Substitutions in a minibinder against a thioesterase domain protein

The target was a 4-hydroxybenzoyl-CoA thioesterase domain protein from Parvibaculaceae.

Target sequence: MTAPAWDHENPYVASFKVQDADIDAFGHVNNAVYVRWINDGAWEHSKSLGLDFEKYRELDSGVIVVRHEIDYKSSAMPGETALVATWISANDGRVRLSRRFQICDEATGRTLVRAHTNFAVIALTSGRPRRMPQEFIEGYPVMWPAD

Starting binder sequence: SVKVFYLDLPRADVRDIPDEILEYLKDNHGIDKDDYEVEAEEDTLDLFDKADPDGDAVVLMLDWDDDAGKYKATLVN

Folding the sequences together gives this model.
């Protein structure tokens, strides 16, 4: 069993087993499932950093996705386990946060998806953008600068 | 809200053309720069309410679209 060749060092990695409900009529994982894994992996990472929903509520701050860019490289198959790596790729200390993702098959290490997501910081009460609190500036450290 | 549209301005560092962008925001979105502290970077323009700097903001991102020959703008407010 080959460990994935991650694009960058020290990712946060979440694990998702392919479920029967994930498989479309053509026998492949539905493309929307990869988006769900990306979102769930990002959320697991945030919680591991101490930035869970209770903290978001206390700060009246959260994030919305402004843009996903997703490159589908290979399909996940029934019975496989997807490893979702994520890195904070940019944090402007004001209103923007970015992540990169790489999804690999656990057994073979092949890359299934690469993605880049841009977020804006919002007030939970209004749903409108706001200046990020200091806790987001410090709590989402950039792992490498975006190119 | 998130709005995406094309903006017909010369390709430039946003820090060099903020007034042109702000005029567009006033004329088309009712956003008056006099109410805001303006922070520009190479490809972004952010407006923070002078009266409530930690309150609601206006966030603009510009991405040059080579095929269209224009900026593709994303406005979040």
């Amino acid at each position: 069993m080959t460990a994935p060749a991650w694009d960058h060092e020290n990712p946060y990695v979440a694990s998702f087993k392919v479920q029967d409900a994930d498989i479309d009529a053509f026998g492949h994982v539905n493309n929307a499932v990869y988006v769900r894994w990306i979102n769930d992996g990002a959320w697991e990472h945030s919680k591991s950093l101490g930035l869970d929903f209770e903290k978001y509520r206390e700060l009246d701050s959260g994030v919305i996705v402004v843009r996903h860019e997703i490159d589908y490289k290979s399909s996940a198959m029934p019975g496989e386990t997807a490893l979702v790596a994520t890195w904070i790729s940019a944090n402007d200390g004001r209103v923007r946060l970015s992540r990169r993702f790489q999804i690999c098959d656990e057994a073979t290490g092949r890359t299934l998806v690469r993605a880049h997501t841009n977020f804006a910081v919002i007030a939970l009460t209004s749903g409108r953008p706001r200046r990020m609190p200091q806790e987001f500036i410090e709590g989402y450290p950039v792992m490498w600068p975006a190119d | 809200s998130v709005k995406v549209f094309y903006l017909d301005l010369p390709r430039a560092d946003v820090r060099d053309i903020p007034d042109e962008i702000l005029e567009y925001l006033k004329d088309n979105h009712g956003i008056d720069k006099d109410d805001y502290e303006v922070e520009a970077e190479e490809d972004t323009l952010d407006l923070f309410d002078k009266a409530d700097p930690d309150g609601d903001a206006v966030v603009l991102m510009l991405d040059w679209d080579d095929d269209a020959g224009k900026y593709k703008a994303t406005l979040v407010n």

All structures and effects on binding described here came from computational prediction, not from measurement.

The first design changed F to M at position 48, where the phenylalanine, on the binder's third strand, lay against the target's R94, V95 and R131. The substitution was predicted to make the binder far less potent than the parent sequence. The model could no longer place the binder with confidence, which suggested that a flexible methionine was a poor stand-in for a broad, rigid ring. F48 was kept.

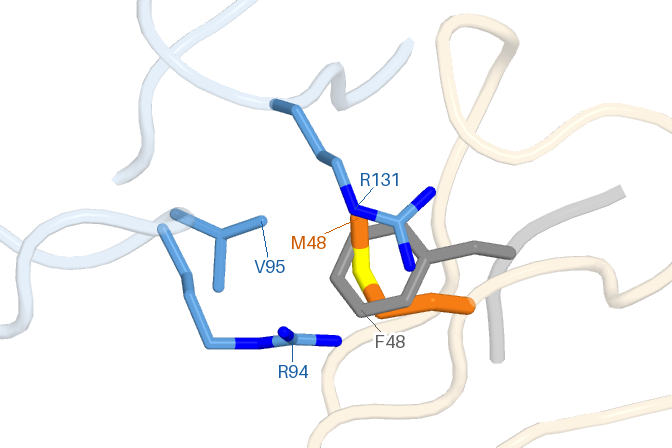
F to M at position 48 beside the target's R94, V95 and R131, with the old side chain gray, the new one orange and target residues blue. Each close-up shows one of several predicted models, with close polar atoms joined by dashes; the text counts only contacts that most of the models share.

Next came E to D at position 39, on the second strand, where the glutamate formed salt bridges with the target's R94 and R131. The model estimated that binding was essentially unchanged. In a shifted pose, the shorter aspartate reached only R94, while the binder's E37 paired with R131 and perhaps made up the difference. The parent sequence stayed as it was.

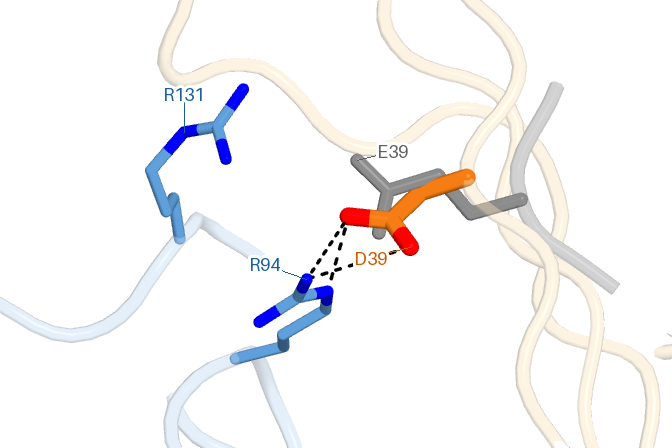
E to D at position 39, with the target's R94 and R131.

The loop substitution D to N at position 56 replaced an aspartate that hydrogen-bonded to the target's S126 and formed a salt bridge with R128. This variant was predicted to bind more tightly, and it became the parent sequence. The binder moved so that N56 rested against the target's R131 and bonded to it backbone to backbone. The binder's G55 also gained a backbone hydrogen bond to R131, and V58 gained one to P129. Giving up the charge may have freed the loop from R128 to make this closer main-chain pairing.

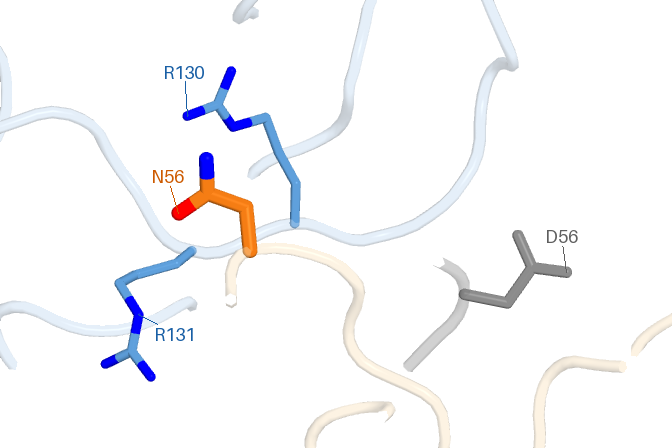
D to N at position 56, with the target's R130 and R131 and the old binder overlaid on the new pose.

N to P at position 56 then replaced that asparagine, the binder residue paired with the target's R131. Predicted affinity fell steeply. Proline lay against R128 instead, and the hydrogen bonds from the binder's G55 to R131 and V58 to P129 disappeared. With its restricted backbone and no amide hydrogen, proline probably could not support the same loop shape. N56 was retained.

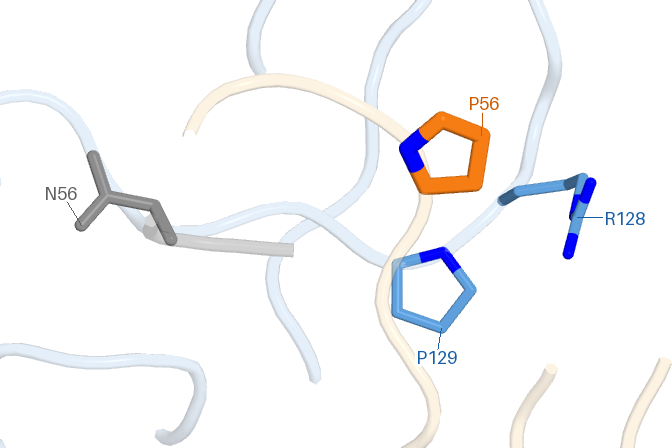
N to P at position 56, with the target's R128 and P129 and the old binder overlaid on the new pose.

In the same loop, V to M at position 58 replaced a valine that touched the target's P129 and R130 and shared a backbone hydrogen bond with P129. According to the structural model, binding decreased. Methionine only grazed R128, and the binder's G55 and N56 lost their bonds to R131. The compact valine, which favors an extended backbone, likely held the loop in place better, and it stayed.

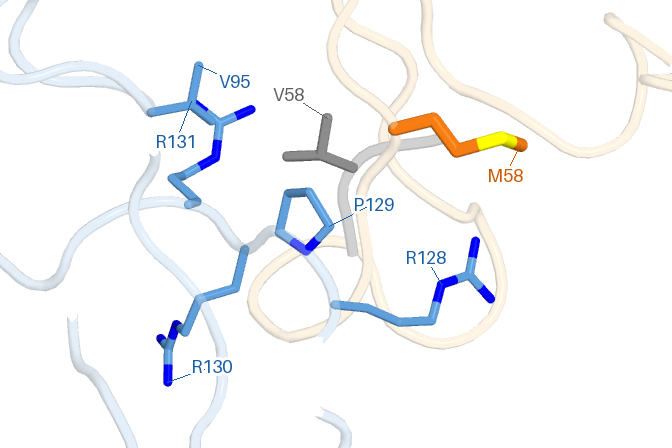
V to M at position 58, with the target's V95, R128, P129, R130 and R131.

On the fourth strand, L to F at position 62 altered a residue whose backbone hydrogen-bonded to the target's R96. Predicted binding held about level. Phenylalanine made no consistent target contact, and the shifted binder lost the bonds from G55 and N56 to R131. New contacts from its E39 and F48 to the target's R94, and from F48 to V95, may have compensated. The substitution was not adopted.

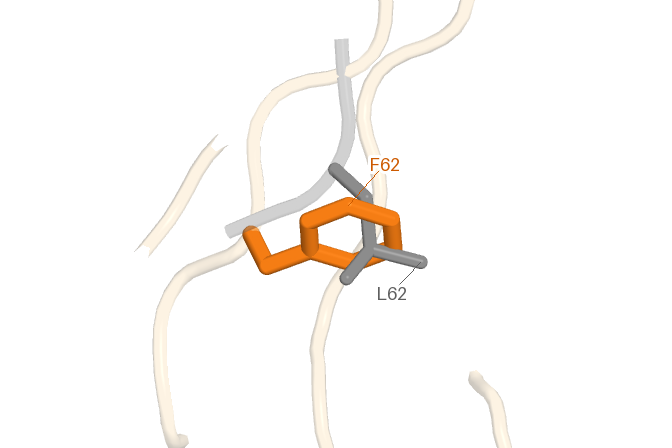
L to F at position 62, with the old binder overlaid on the new pose and no target residue near enough to draw.

E to R at position 39 reversed the charge of a glutamate that now leaned on the target's R94 and formed a salt bridge with R131. The model suggested that this made the binder less potent. The salt bridge was gone, the new arginine sat against the equally positive R94, and the pose moved. Since aspartate had been tolerated here, charge seemed to matter more than exact length. E39 remained.

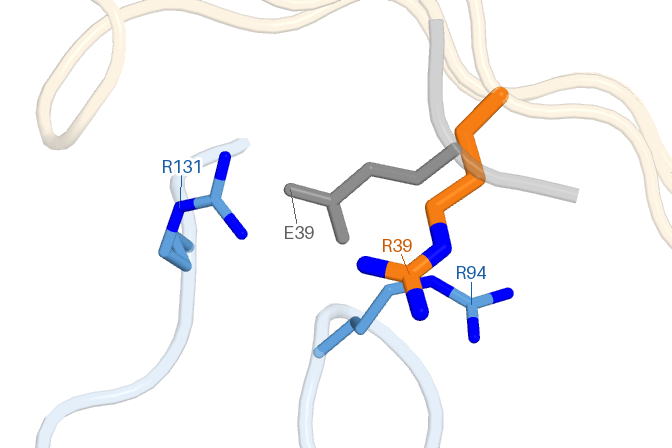
E to R at position 39, with the target's R94 and R131.

Near the binder's C terminus, V to Y at position 76 replaced a fifth-strand valine in contact with the target's R128 and P129. The model estimated that the substitution boosted binding, and it entered the parent sequence. Tyrosine kept the P129 contact and added a backbone hydrogen bond with R128, while the binder's F48 regained contact with the target's V95. Aromatic rings often stack well against proline, which may have helped seat this end of the binder.

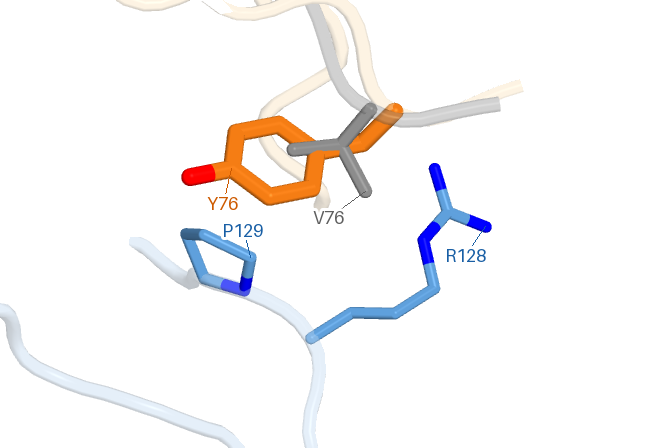
V to Y at position 76, with the target's R128 and P129.

E to G at position 41 removed a loop glutamate that formed a salt bridge with the target's R94. Against the parent sequence, the variant was expected to bind more tightly, and it was carried forward. Glycine scarcely touched R94, so the contacts did not explain the gain. Possibly glycine eased the turn between the second and third strands, while the salt bridge was dispensable because the binder's D46 also paired with R94.

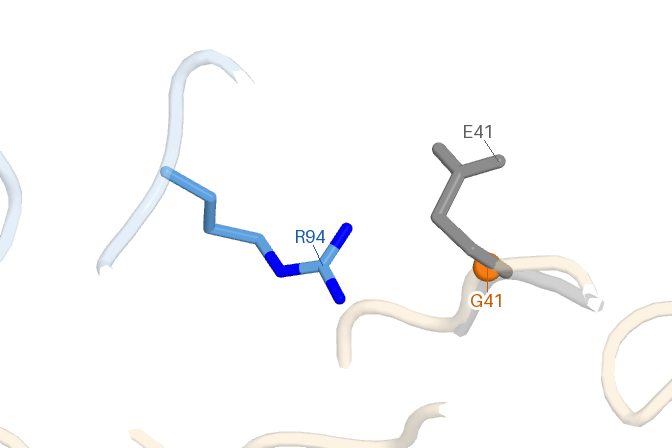
E to G at position 41, with the target's R94.

Next door, A to I at position 40 enlarged a second-strand residue that only brushed the target's R94. Computed affinity declined sharply. Isoleucine had no lasting contact with the target, and the loss of so faint a touch could hardly account for the drop. Its branching close to the backbone might have disturbed the binder's own structure. Alanine was kept.

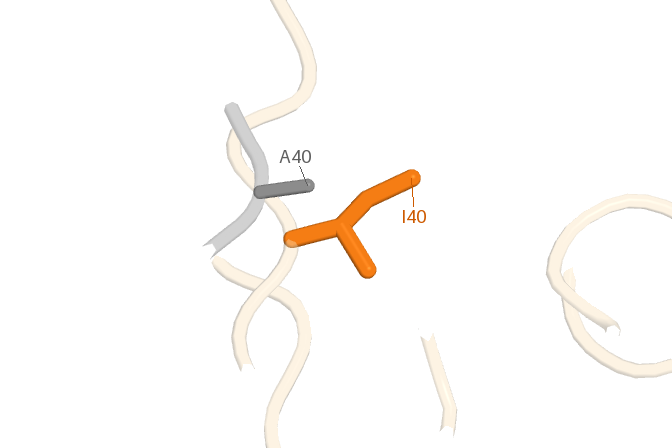
A to I at position 40, with no target residue near enough to draw.

The following design made the substitution N to H at position 56, where asparagine lay along the target's R130 and R131 and paired with the R131 backbone. In the structural model, binding decreased. Histidine hydrogen-bonded to R128, and the binder's A57 took over from V58 as the partner of P129. Aspartate, proline and histidine had thus all ended up at R128, suggesting that asparagine best fitted the loop arrangement that reached R131. It stayed in the parent sequence.

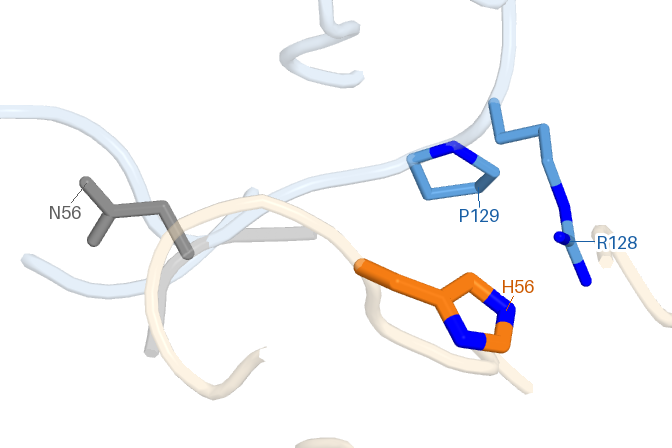
N to H at position 56, with the target's R128 and P129 and the old binder overlaid on the new pose.

Y to I at position 76 removed the ring from a residue that rested on the target's P129 and made a backbone hydrogen bond with R128. Binding was predicted to worsen. Isoleucine touched the target's V66 and P129 but lacked the R128 bond, and the binder's G55 and N56 slipped off R131. Both valine and isoleucine had now fared less well than tyrosine, so hydrophobicity alone was apparently not enough. Y76 was retained.

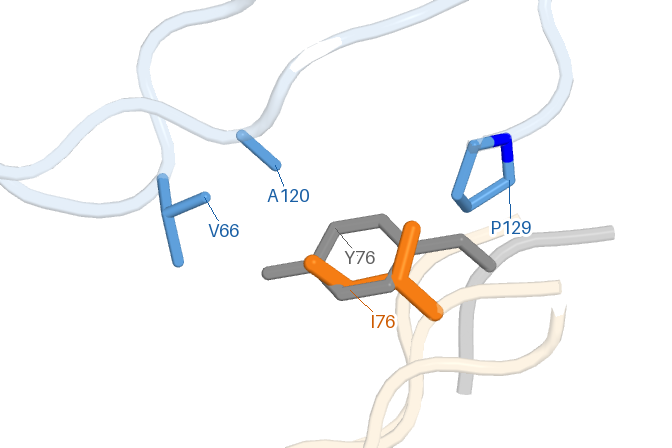
Y to I at position 76, with the target's V66, A120 and P129 and the old binder overlaid on the new pose.

A to F at position 40 put a large ring in place of the alanine that skimmed the target's R94. The model left the binder about as potent as the parent sequence. Phenylalanine likewise made only glancing contact with R94, so size alone was unlikely to have been isoleucine's problem. The change was not kept.

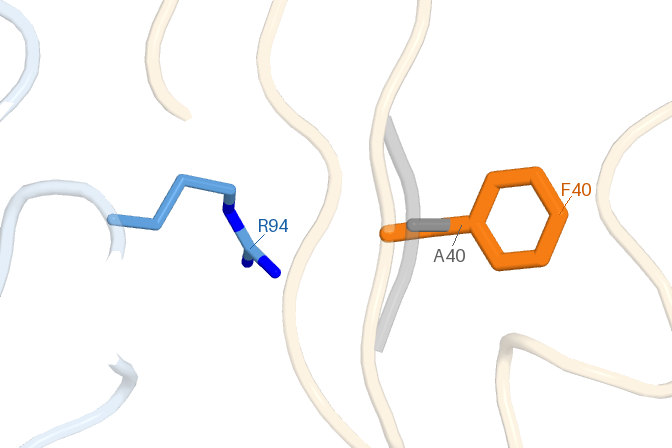
A to F at position 40, with the target's R94.

F to D at position 48 placed an acid where the ring had lain against the target's V95 and R131. The model estimated that binding was greatly diminished. Aspartate did form salt bridges with R94 and R131, but it lost V95, and the pose shifted, breaking the salt bridges from the binder's E39 to R131 and D46 to R94. Even among arginines, this spot appeared to need a broad nonpolar surface more than another charge. F48 stayed.

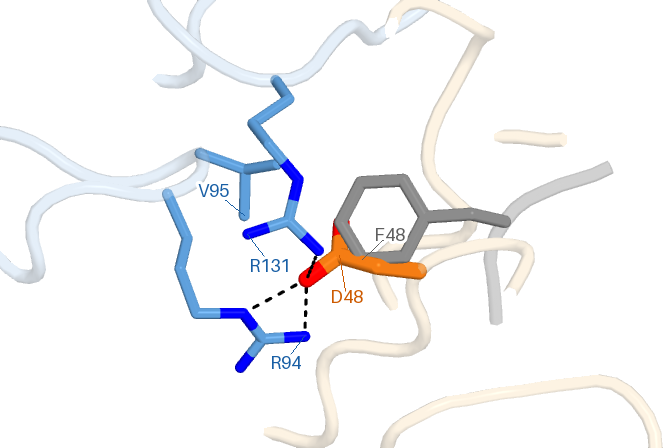
F to D at position 48, with the target's R94, V95 and R131.

A to Y at position 40 again replaced the alanine at the fringe of the target's R94. Variant and parent sequence were predicted to bind about equally. Tyrosine hardly touched R94, and its hydroxyl gained no evident partner on the target. The position seemed to accommodate rings without profiting from them, and alanine remained.

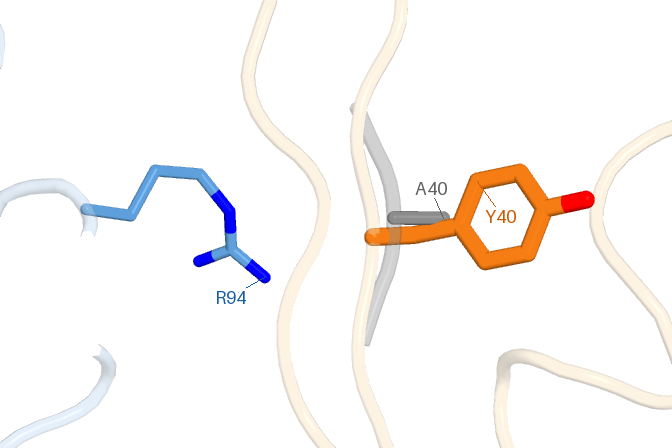
A to Y at position 40, with the target's R94.

L to M at position 62 exchanged the leucine whose backbone bonded to the target's R96. Predicted affinity showed no real departure from the parent sequence. Methionine preserved the bond, as was reasonable for a contact made through the main chain. Leucine was left in place.

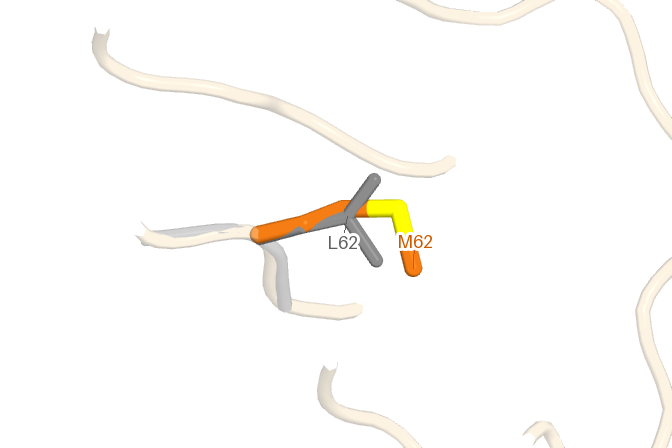
L to M at position 62, with no target residue near enough to draw.

F to T at position 48 substituted a small polar side chain for the ring spanning the target's V95 and R131. According to the model, binding decreased markedly. Threonine touched only R131, and in the altered pose the binder's T44 and D46 lost their polar contacts with the target's R94. As with methionine and aspartate, the missing ring was the likely cause, and F48 was kept.

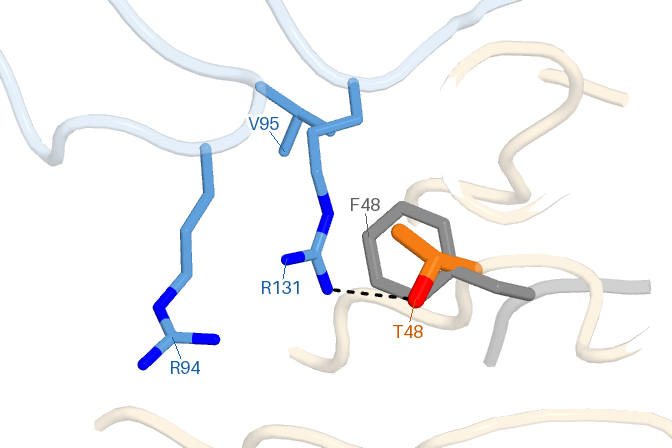
F to T at position 48, with the target's R94, V95 and R131.

N to L at position 77 changed the binder's terminal residue, which made a backbone hydrogen bond with the target's R128. Computed binding held steady. Leucine made the same bond, implying that the side chain contributed little. The parent sequence kept its asparagine.

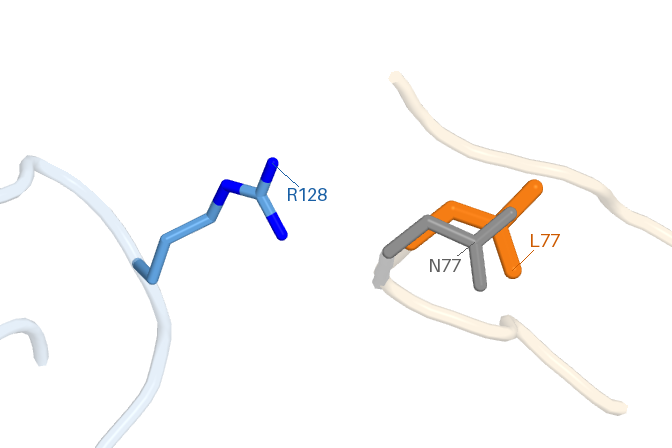
N to L at position 77, with the target's R128.

On the third strand, L to I at position 45 replaced a leucine in slight contact with the target's R96. The substitution was predicted to make the binder less potent. Isoleucine touched R96 just as lightly, but elsewhere the salt bridge between the binder's D67 and the target's R67 was lost. The altered branching may have acted through the binder's internal packing, although the local contacts offered no explanation. L45 was retained.

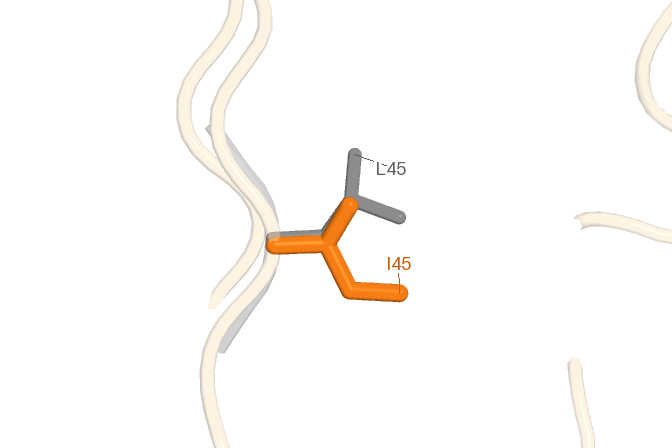
L to I at position 45, with no target residue near enough to draw.

The best design overall carried D to N at position 56, V to Y at position 76 and E to G at position 41. It was predicted to bind far better than the starting binder, with a confidently modelled interface.

Final binder sequence: SVKVFYLDLPRADVRDIPDEILEYLKDNHGIDKDDYEVEAGEDTLDLFDKADPDGNAVVLMLDWDDDAGKYKATLYN

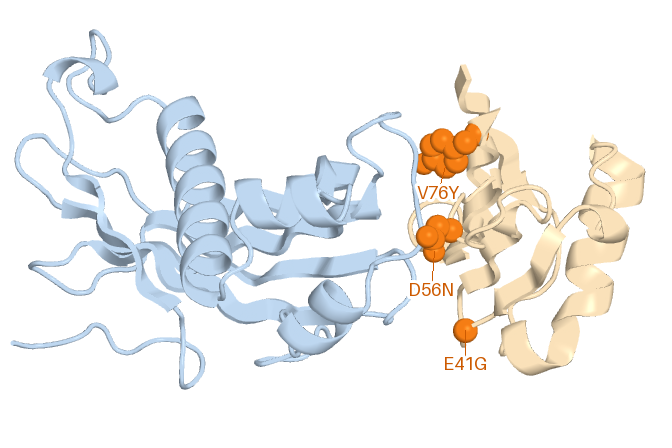
The final complex, with the target pale blue, the binder pale orange and the side chains that differ from the start shown as orange spheres.

Against this arginine-rich site, the predictions favored a binder that combined a nonpolar anchor, main-chain hydrogen bonds and well-placed acids. The anchor was phenylalanine at binder position 48, against the target's V95 and R131. The loop did best with asparagine at 56 and valine at 58, which together with G55 bonded to the target's P129 and R131. Tyrosine was preferred at 76, beside P129, and glycine over glutamate at 41. An acid suited position 39, near R94 and R131. The binder's D46, D63 and D67 supplied further salt bridges, T44 bonded to the target's R94, and M61 lay against V95, R96 and P129, though none of these binder residues was varied. Positions 62 and 77 made their contacts through the backbone and tolerated the side chains tried.

The predictions argued against losing the ring at binder position 48 or 76, against a positive charge at 39, proline or histidine at 56 and methionine at 58, and against isoleucine at 40 or 45. Nor did they favor adding acids wherever an arginine was near: two of the three retained substitutions removed a salt bridge, and the aspartate that formed new ones at position 48 was predicted to bind far more weakly than the phenylalanine it replaced.